Side-chain swaps in a minibinder for a TfoX/Sxy family protein

The target is a TfoX/Sxy family protein from Chloroflexota, possibly a single domain of it: MAWEKPSQELIDALEAVTPPPPVERRKMFGMPACFVNGYMFAGVFGHTIMLRLPEAEREKLLRNGGEPFAPMGRTMREYVCPPPSLVADRAKLRPWIKKAQAYAESLPPKQPKPRKGVAASRKPPRP

The starting design is a helical minibinder of 65 residues: GEEELKRELMKLAVIVMKGESGKLPQRIFTPEDLRMMDRINAAIEKEDYAEAVRVTKELIKRLEQ

Predicted structure:
């Protein structure tokens, strides 16, 4: 899997399913991503979307045409890429985004929480 | 150029996401790390590949220390 400039269609697809605050949007590696409590849980990468999910949910997606998220051939175990059919269907994608958000919200708090990290990050330095 | 940027961005992505797990805190970015990411994003938007590559390599170096 390689980095590629994301299409506007893919950017719009993620935007359409991005949950409201306290979810934060942040561009990482030139690609839009979603954060909550300092944790990235969804983002555009190359020609697809990656989701951070618990193992049981990742396994469901993998059984149903999803793929491991493996930049440079290095599998990032916490992440999975949904099948293209799911990525193309906002109504079907939205519940999975919500699952990813809930998973990120269940993770241990970062220390110190709001003063650091990319989530709840302060205005400066902001684009 | 653009091909070099793609390689460096992939390296950066691996570094940033490699330290994440469901049971461990995500890597905490310093304010300087965030400023460098913002510069990378802006350079990509302007198609200033030389600048984007330079800052990406610099951020990689910081994160590997």
């Amino acid at each position: 899997m390689a980095w590629e400039k994301p299409s506007q269609e893919l950017i719009d697809a993620l935007e359409a399913v991005t949950p409201p605050p306290p979810v934060e949007r942040r561009k990482m590696f030139g690609m839009p991503a979603c954060f909550v409590n300092g944790y990235m849980f969804a983002g555009v990468f190359g020609h697809t979307i990656m989701l951070r999910l618990p193992e049981a949910e990742r396994e469901k997606l993998l059984r149903n045409g999803g793929e491991p998220f493996a930049p440079m051939g290095r599998t990032m175990r916490e992440y999975v890429c949904p099948p293209p059919s799911l990525v193309a269907d906002r109504a079907k994608l939205r519940p999975w985004i919500k699952k990813a958000q809930a998973y990120a919200e269940s993770l241990p708090p970062k220390q110190p929480k709001p003063r650091k990290g990319v989530a709840a990050s302060r205005k400066p330095p902001r684009p | 150029g653009e091909e070099e940027l793609k390689r460096e961005l992939m390296k950066l992505a691996v570094i940033v996401m490699k330290g994440e797990s469901g049971k461990l805190p995500q890597r905490i970015f310093t304010p300087e790390d965030l400023r460098m990411m913002d510069r990378i994003n802006a350079a990509i938007e302007k198609e200033d590949y030389a600048e984007a590559v330079r800052v990406t390599k610099e951020l990689i170096k910081r994160l590997e220390q």

The site on the target combines strand residues, including K27, M28, M40 and F45, with loops that supply W3, F29, M72, R74 and K110. Much of it is nonpolar, with basic side chains mixed in. The starting binder meets it with its first helix, its second helix and the loop between them. Both chains have an F29, so watch which is meant.

All structures and binding outcomes here come from computation, and none from experiment. Each variant is built on the best design so far, called the template, and compared with it.

The first variant is Q26D. The binder's Q26, in the connecting loop, lies against the target's Y39 and K110 and hydrogen bonds to the backbone of M40. Predicted binding is essentially unchanged, and the template stays. The binder shifts, and aspartate keeps Y39 and K110 but loses the hydrogen bond, which suggests that this bond is dispensable.

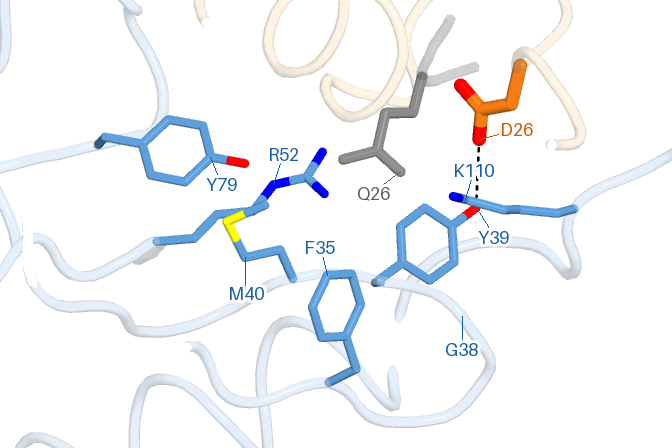
Q26D near the target's Y39, M40 and K110, with the old side chain in gray, the new one in orange and target residues in blue. The close-ups each come from a single predicted structure, whose polar contacts are dashed; the description keeps to bonds found in a majority of the models.

R7E reverses a charge on the first helix, where R7 has no consistent contact with the target. The modelled interaction holds about steady, so the swap is set aside. Glutamate finds no partner either, though the binder's Q26 loses touch with the target's Y39. A charge without a partner probably has little influence.

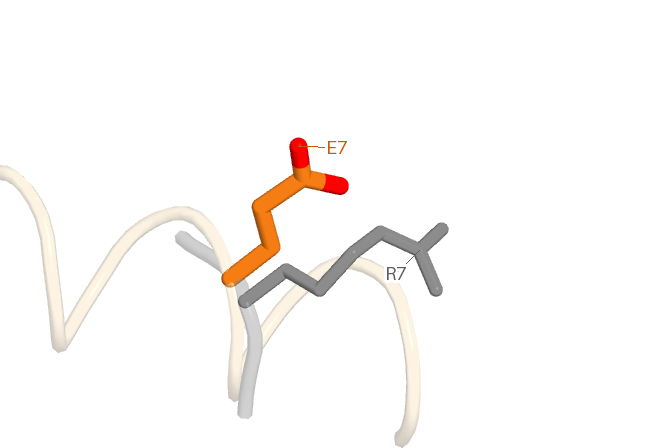
R7E, with no target residue near enough to draw.

A13W and Q26L come together. A13, on the first helix, sits against the target's F29 and F45, while Q26 has the loop contacts described above. Predicted binding is reduced, and the pair is dropped. The model cannot place this binder with confidence. Tryptophan may be too bulky for a space that alanine fills, but the effect of Q26L cannot be separated out.

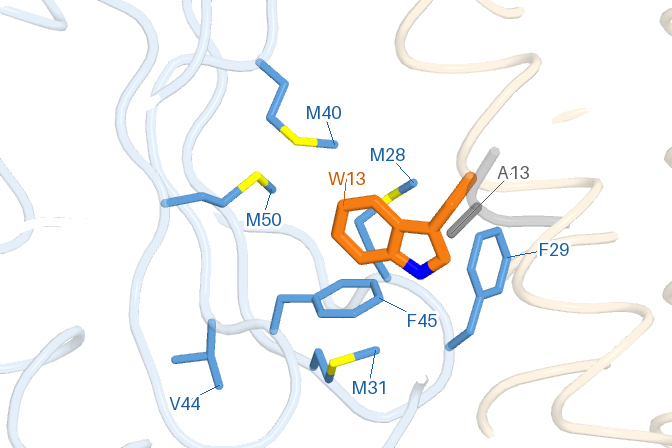
A13W among the target's M28, F29, M31 and F45.

V14I enlarges a first-helix residue that rests on the target's P71, M72 and M76. The result is about the same predicted binding, and valine stays. Isoleucine keeps P71 and M72 but trades M76 for R74, while the binder's K11 loses M72. The extra carbon seems only to redistribute the packing.

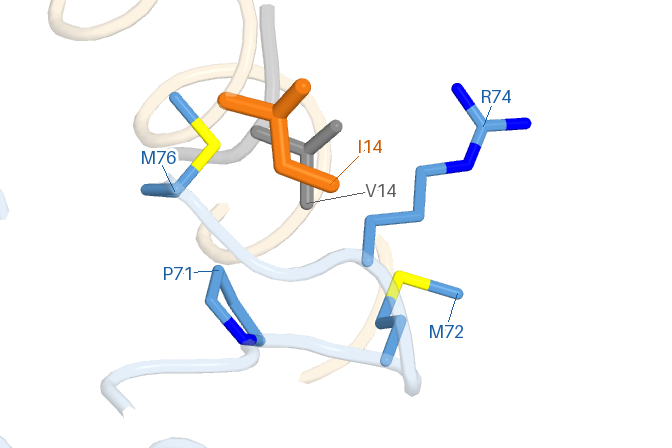
V14I beside the target's P71, M72, R74 and M76.

The next variant combines K18I and P25I. K18, on the first helix, holds its positive charge close to the target's R74, and P25, in the loop, makes no lasting contact. The modelled interaction gets much stronger, and this becomes the template. In a shifted pose, I18 packs against the target's F69, M76 and Y79, while I25 has no regular partner. The binder's K6 also gains a backbone hydrogen bond with the target's W3, and R7 reaches A2. Replacing charge repulsion with nonpolar packing is a plausible explanation, but removing proline could also reshape the loop, so neither swap can take the credit alone.

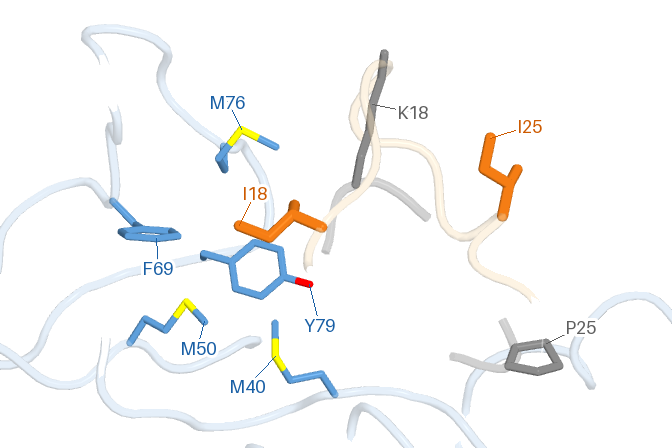
K18I and P25I, with the old binder laid onto the new pose, and the target's F69, M76 and Y79.

L9I moves the branch point of a first-helix side chain that touches the target's W3. Predicted binding is improved, and the swap joins the template. Isoleucine still touches W3, and farther away the binder's I28 picks up the target's K110. The different shape may seat the helix better, though the contacts do not really explain the gain.

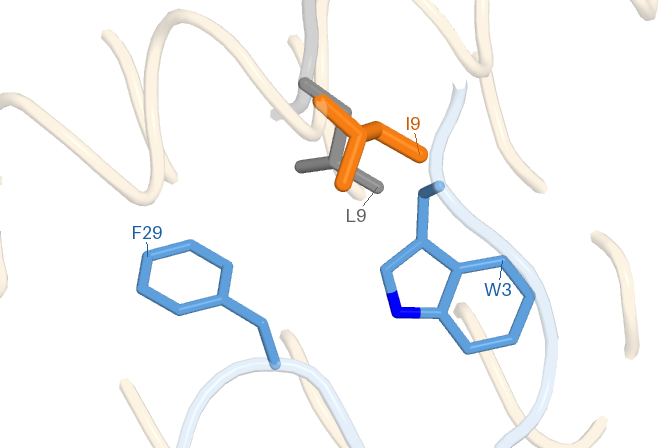
L9I with the target's W3 and F29.

Q26D is now tried on this template, where the binder's glutamine only grazes the target's K110 and Q111. There is no real change in predicted binding, so glutamine remains. The pose moves, and aspartate meets the target's Y39 and forms a salt bridge with R52. Meanwhile the binder's M17 loses the target's F29 and F45, and I18 loses F69. The new charge pair may simply be offset by lost packing.

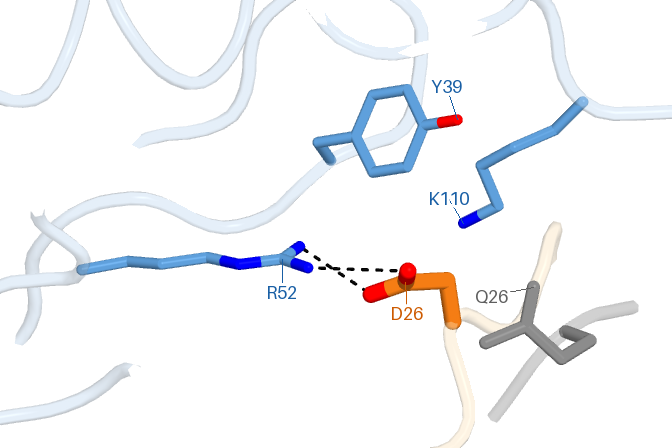
Q26D with the target's Y39, R52 and K110.

I9L and M17Y change the first helix in two places. I9 touches the target's W3, and M17 lies among its M28, F29, M40 and F45. The modelled interaction comes out about level, and neither swap is taken from this variant. With the pose shifted, leucine touches the target's W3 and F29, while tyrosine keeps methionine's partners and adds M50 and M76. Since I9L undoes a favorable swap, it could be masking a benefit from tyrosine.

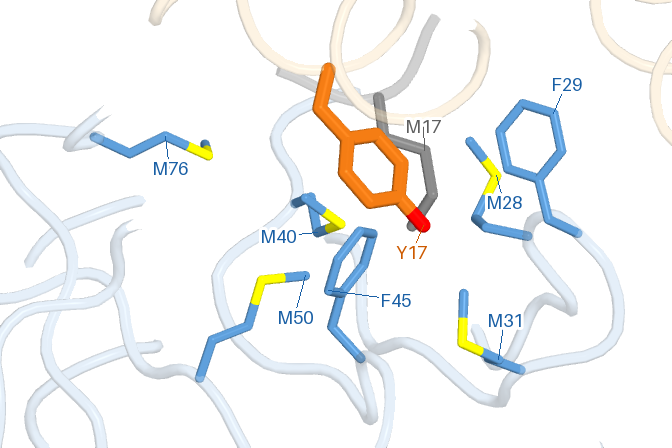
M17Y among the target's M28, F29, M40, F45, M50 and M76.

M37Y puts an aromatic ring on the second helix, where methionine lies against the target's M28 and F29. The modelled interaction gets weaker, and methionine is kept. Tyrosine has the same partners, but the binder's F29 loses the target's M28, and L34 loses R26. A rigid ring probably disturbs its neighbors where a flexible chain can adapt.

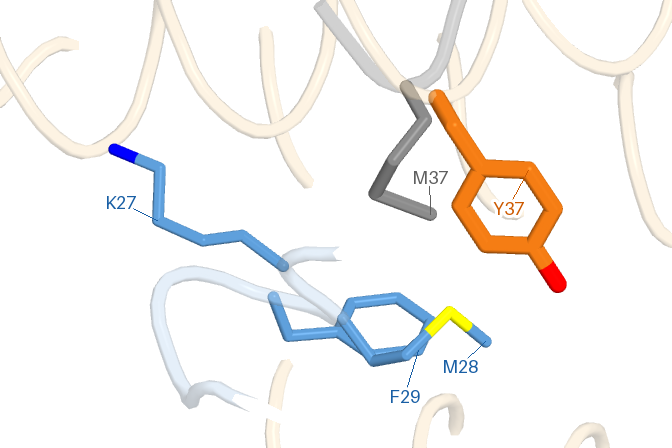
M37Y next to the target's K27, M28 and F29.

K6I and R7P alter adjacent first-helix residues. K6 rests on the target's W3, with a hydrogen bond between their backbones, and R7 touches A2. Predicted binding is sharply reduced, and both are discarded. I6 still touches W3 but without the hydrogen bond, and P7 only brushes M72. The binder's M10 also loses the target's M1 and A2, and I44 loses W3. Proline lacks the amide hydrogen that helical bonding needs, so it may distort this stretch, although K6I could contribute too.

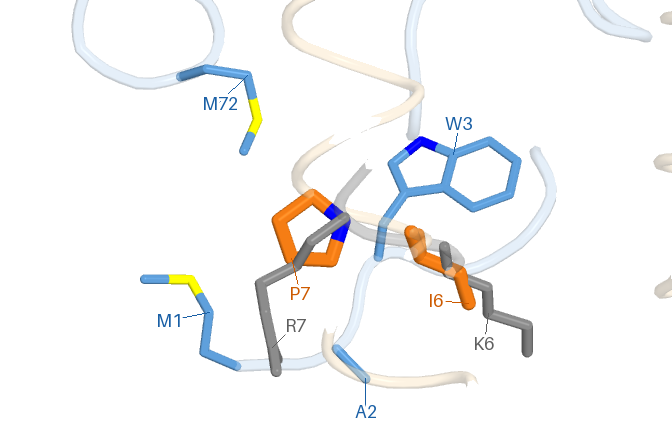
K6I and R7P with the target's M1, A2, W3 and M72.

F29V is paired with N41T. The binder's F29, in the loop, contacts the target's M28. N41, on the second helix, lies against the target's K27 and hydrogen bonds to the backbone of K27, F29 and G30. The modelled interaction gets much weaker, leaving the template as it is. No reliable pose emerges. Threonine probably cannot reproduce the hydrogen bonds of asparagine's amide, and valine offers less surface than phenylalanine, but this variant cannot divide the blame.

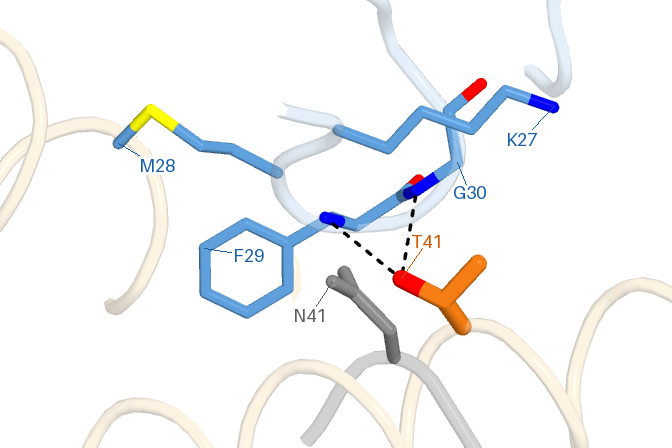
N41T beside the target's K27, M28, F29 and G30.

M17Y is then tried alone, replacing the methionine that sits among the target's M28, F29, M40 and F45. This time predicted binding is improved, and tyrosine enters the template. The ring keeps those partners and adds M76. The binder's M10 gains the target's M31 and A13 regains F45, although I18 loses F69. A larger aromatic side chain likely fills this methionine-rich patch better, which fits the idea that I9L hid its benefit earlier.

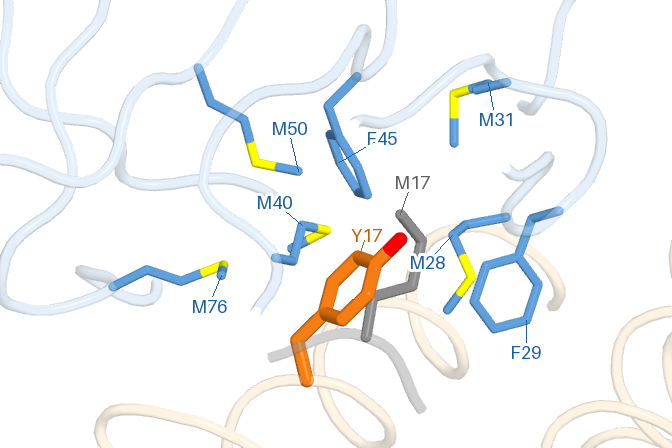
M17Y with the target's M28, F29, M40, F45 and M76.

L34V shortens a second-helix residue that leans on the target's R26. Predicted binding is reduced, so leucine stays. Valine hardly reaches R26, the binder's K23 and I25 lose their hold on the target's R77, and A13 loses F45. Leucine's length appears useful for meeting the nonpolar stem of the arginine.

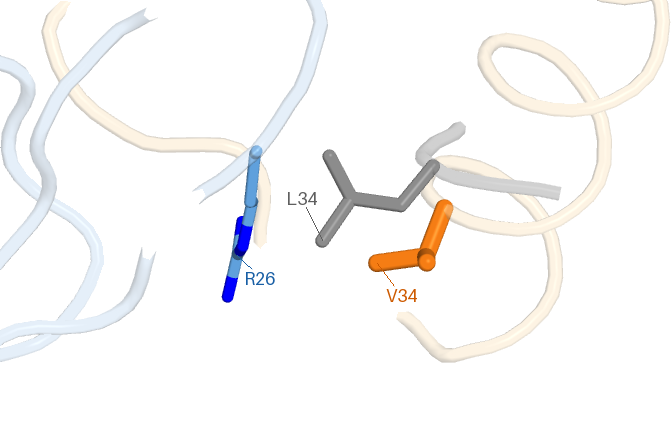
L34V and the target's R26.

V14I returns on the current template, where valine contacts the target's P71, M72 and R74. The modelled interaction is neither clearly stronger nor weaker, and the swap is left out. Isoleucine adds F45 and the binder's K11 picks up M72, while I28 loses the target's Y39. This position seems to accept either branched side chain.

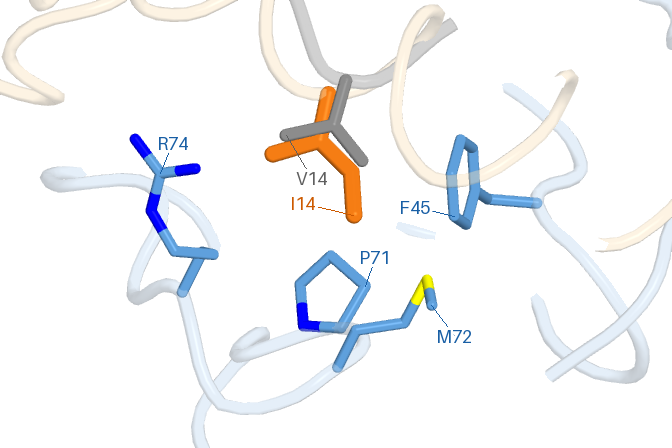
V14I with the target's F45, P71, M72 and R74.

K6E and I40L span the first two helices. K6 touches the target's A2 and W3 and shares a backbone hydrogen bond with W3, while I40 contacts the target's F29. Predicted binding is greatly reduced, and the pair is rejected. The pose changes: glutamate scarcely touches A2 or W3, R7 loses A2, and M10 loses M1 and M31. Leucine keeps the contact that I40 had. The losses cluster around the target's N-terminus, which points toward K6E without isolating it.

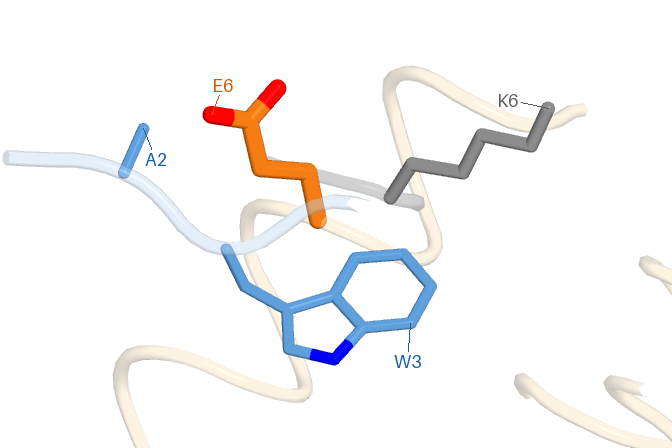
K6E beside the target's A2 and W3.

F29V is tried by itself. In this template the binder's phenylalanine rests on the target's M28 and makes a backbone hydrogen bond to K110. The modelled interaction gets far weaker, and phenylalanine is retained. The binder shifts, leaving valine in only glancing contact with the target's P112 and R115. Even the distant K6 loses its hydrogen bond with the target's W3. The ring probably helps anchor the whole pose. Its loss could also account for the earlier result with N41T, so that swap's own cost remains unknown.

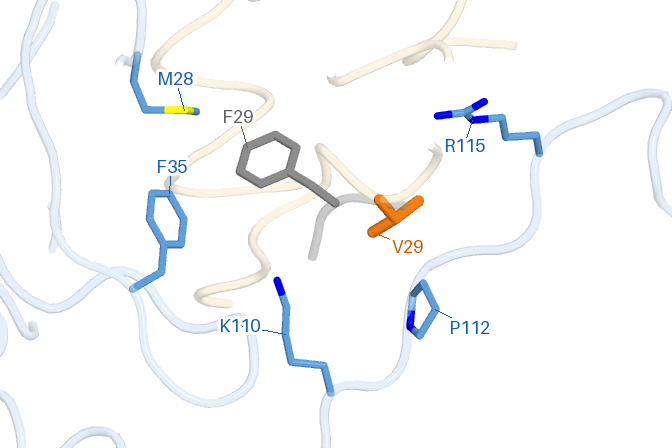
F29V with the target's M28, F35, K110, P112 and R115.

The best design carries L9I, M17Y, K18I and P25I. It has a confidently modelled interface and much better predicted binding than the start: GEEELKREIMKLAVIVYIGESGKLIQRIFTPEDLRMMDRINAAIEKEDYAEAVRVTKELIKRLEQ

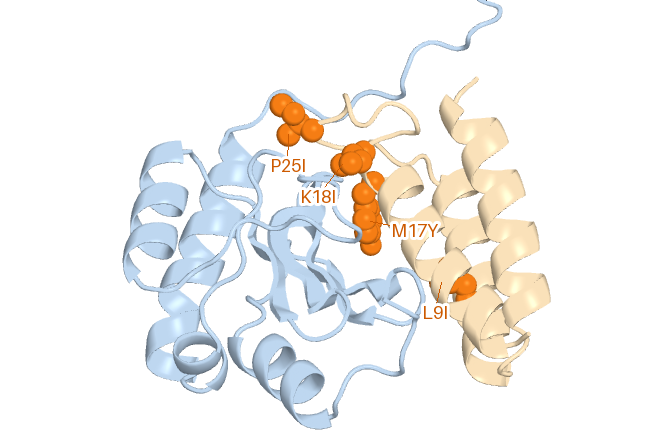
The whole final complex, with the target in pale blue, the binder in pale orange and side chains that differ from the start as orange spheres.

For this target, the predictions favor a nonpolar face on the binder's first helix. That means isoleucine at 9 against the target's W3, tyrosine at 17 among its M28, F29, M40, F45 and M76, and either valine or isoleucine at 14. Isoleucines at 18 and 25 are favored as a pair, and in the final model they lie by the target's R74 and R77, respectively. The binder's K6 and M10 hold the target's N-terminus.

Beyond that helix, the predictions favor the binder's aromatic F29 on the target's M28, the reach of L34 toward R26, and a flexible methionine at 37. N41 supplies hydrogen bonds to the target's backbone, though its importance is not tested alone. Position 26 tolerates glutamine or aspartate, with no predicted reward for the salt bridge.

The clearest things to avoid are shrinking the binder's F29 or L34 to valine and putting tyrosine at 37. Evidence from paired swaps also argues, less firmly, against a positive charge at 18, a bulky residue at 13, proline at 7 and replacing K6.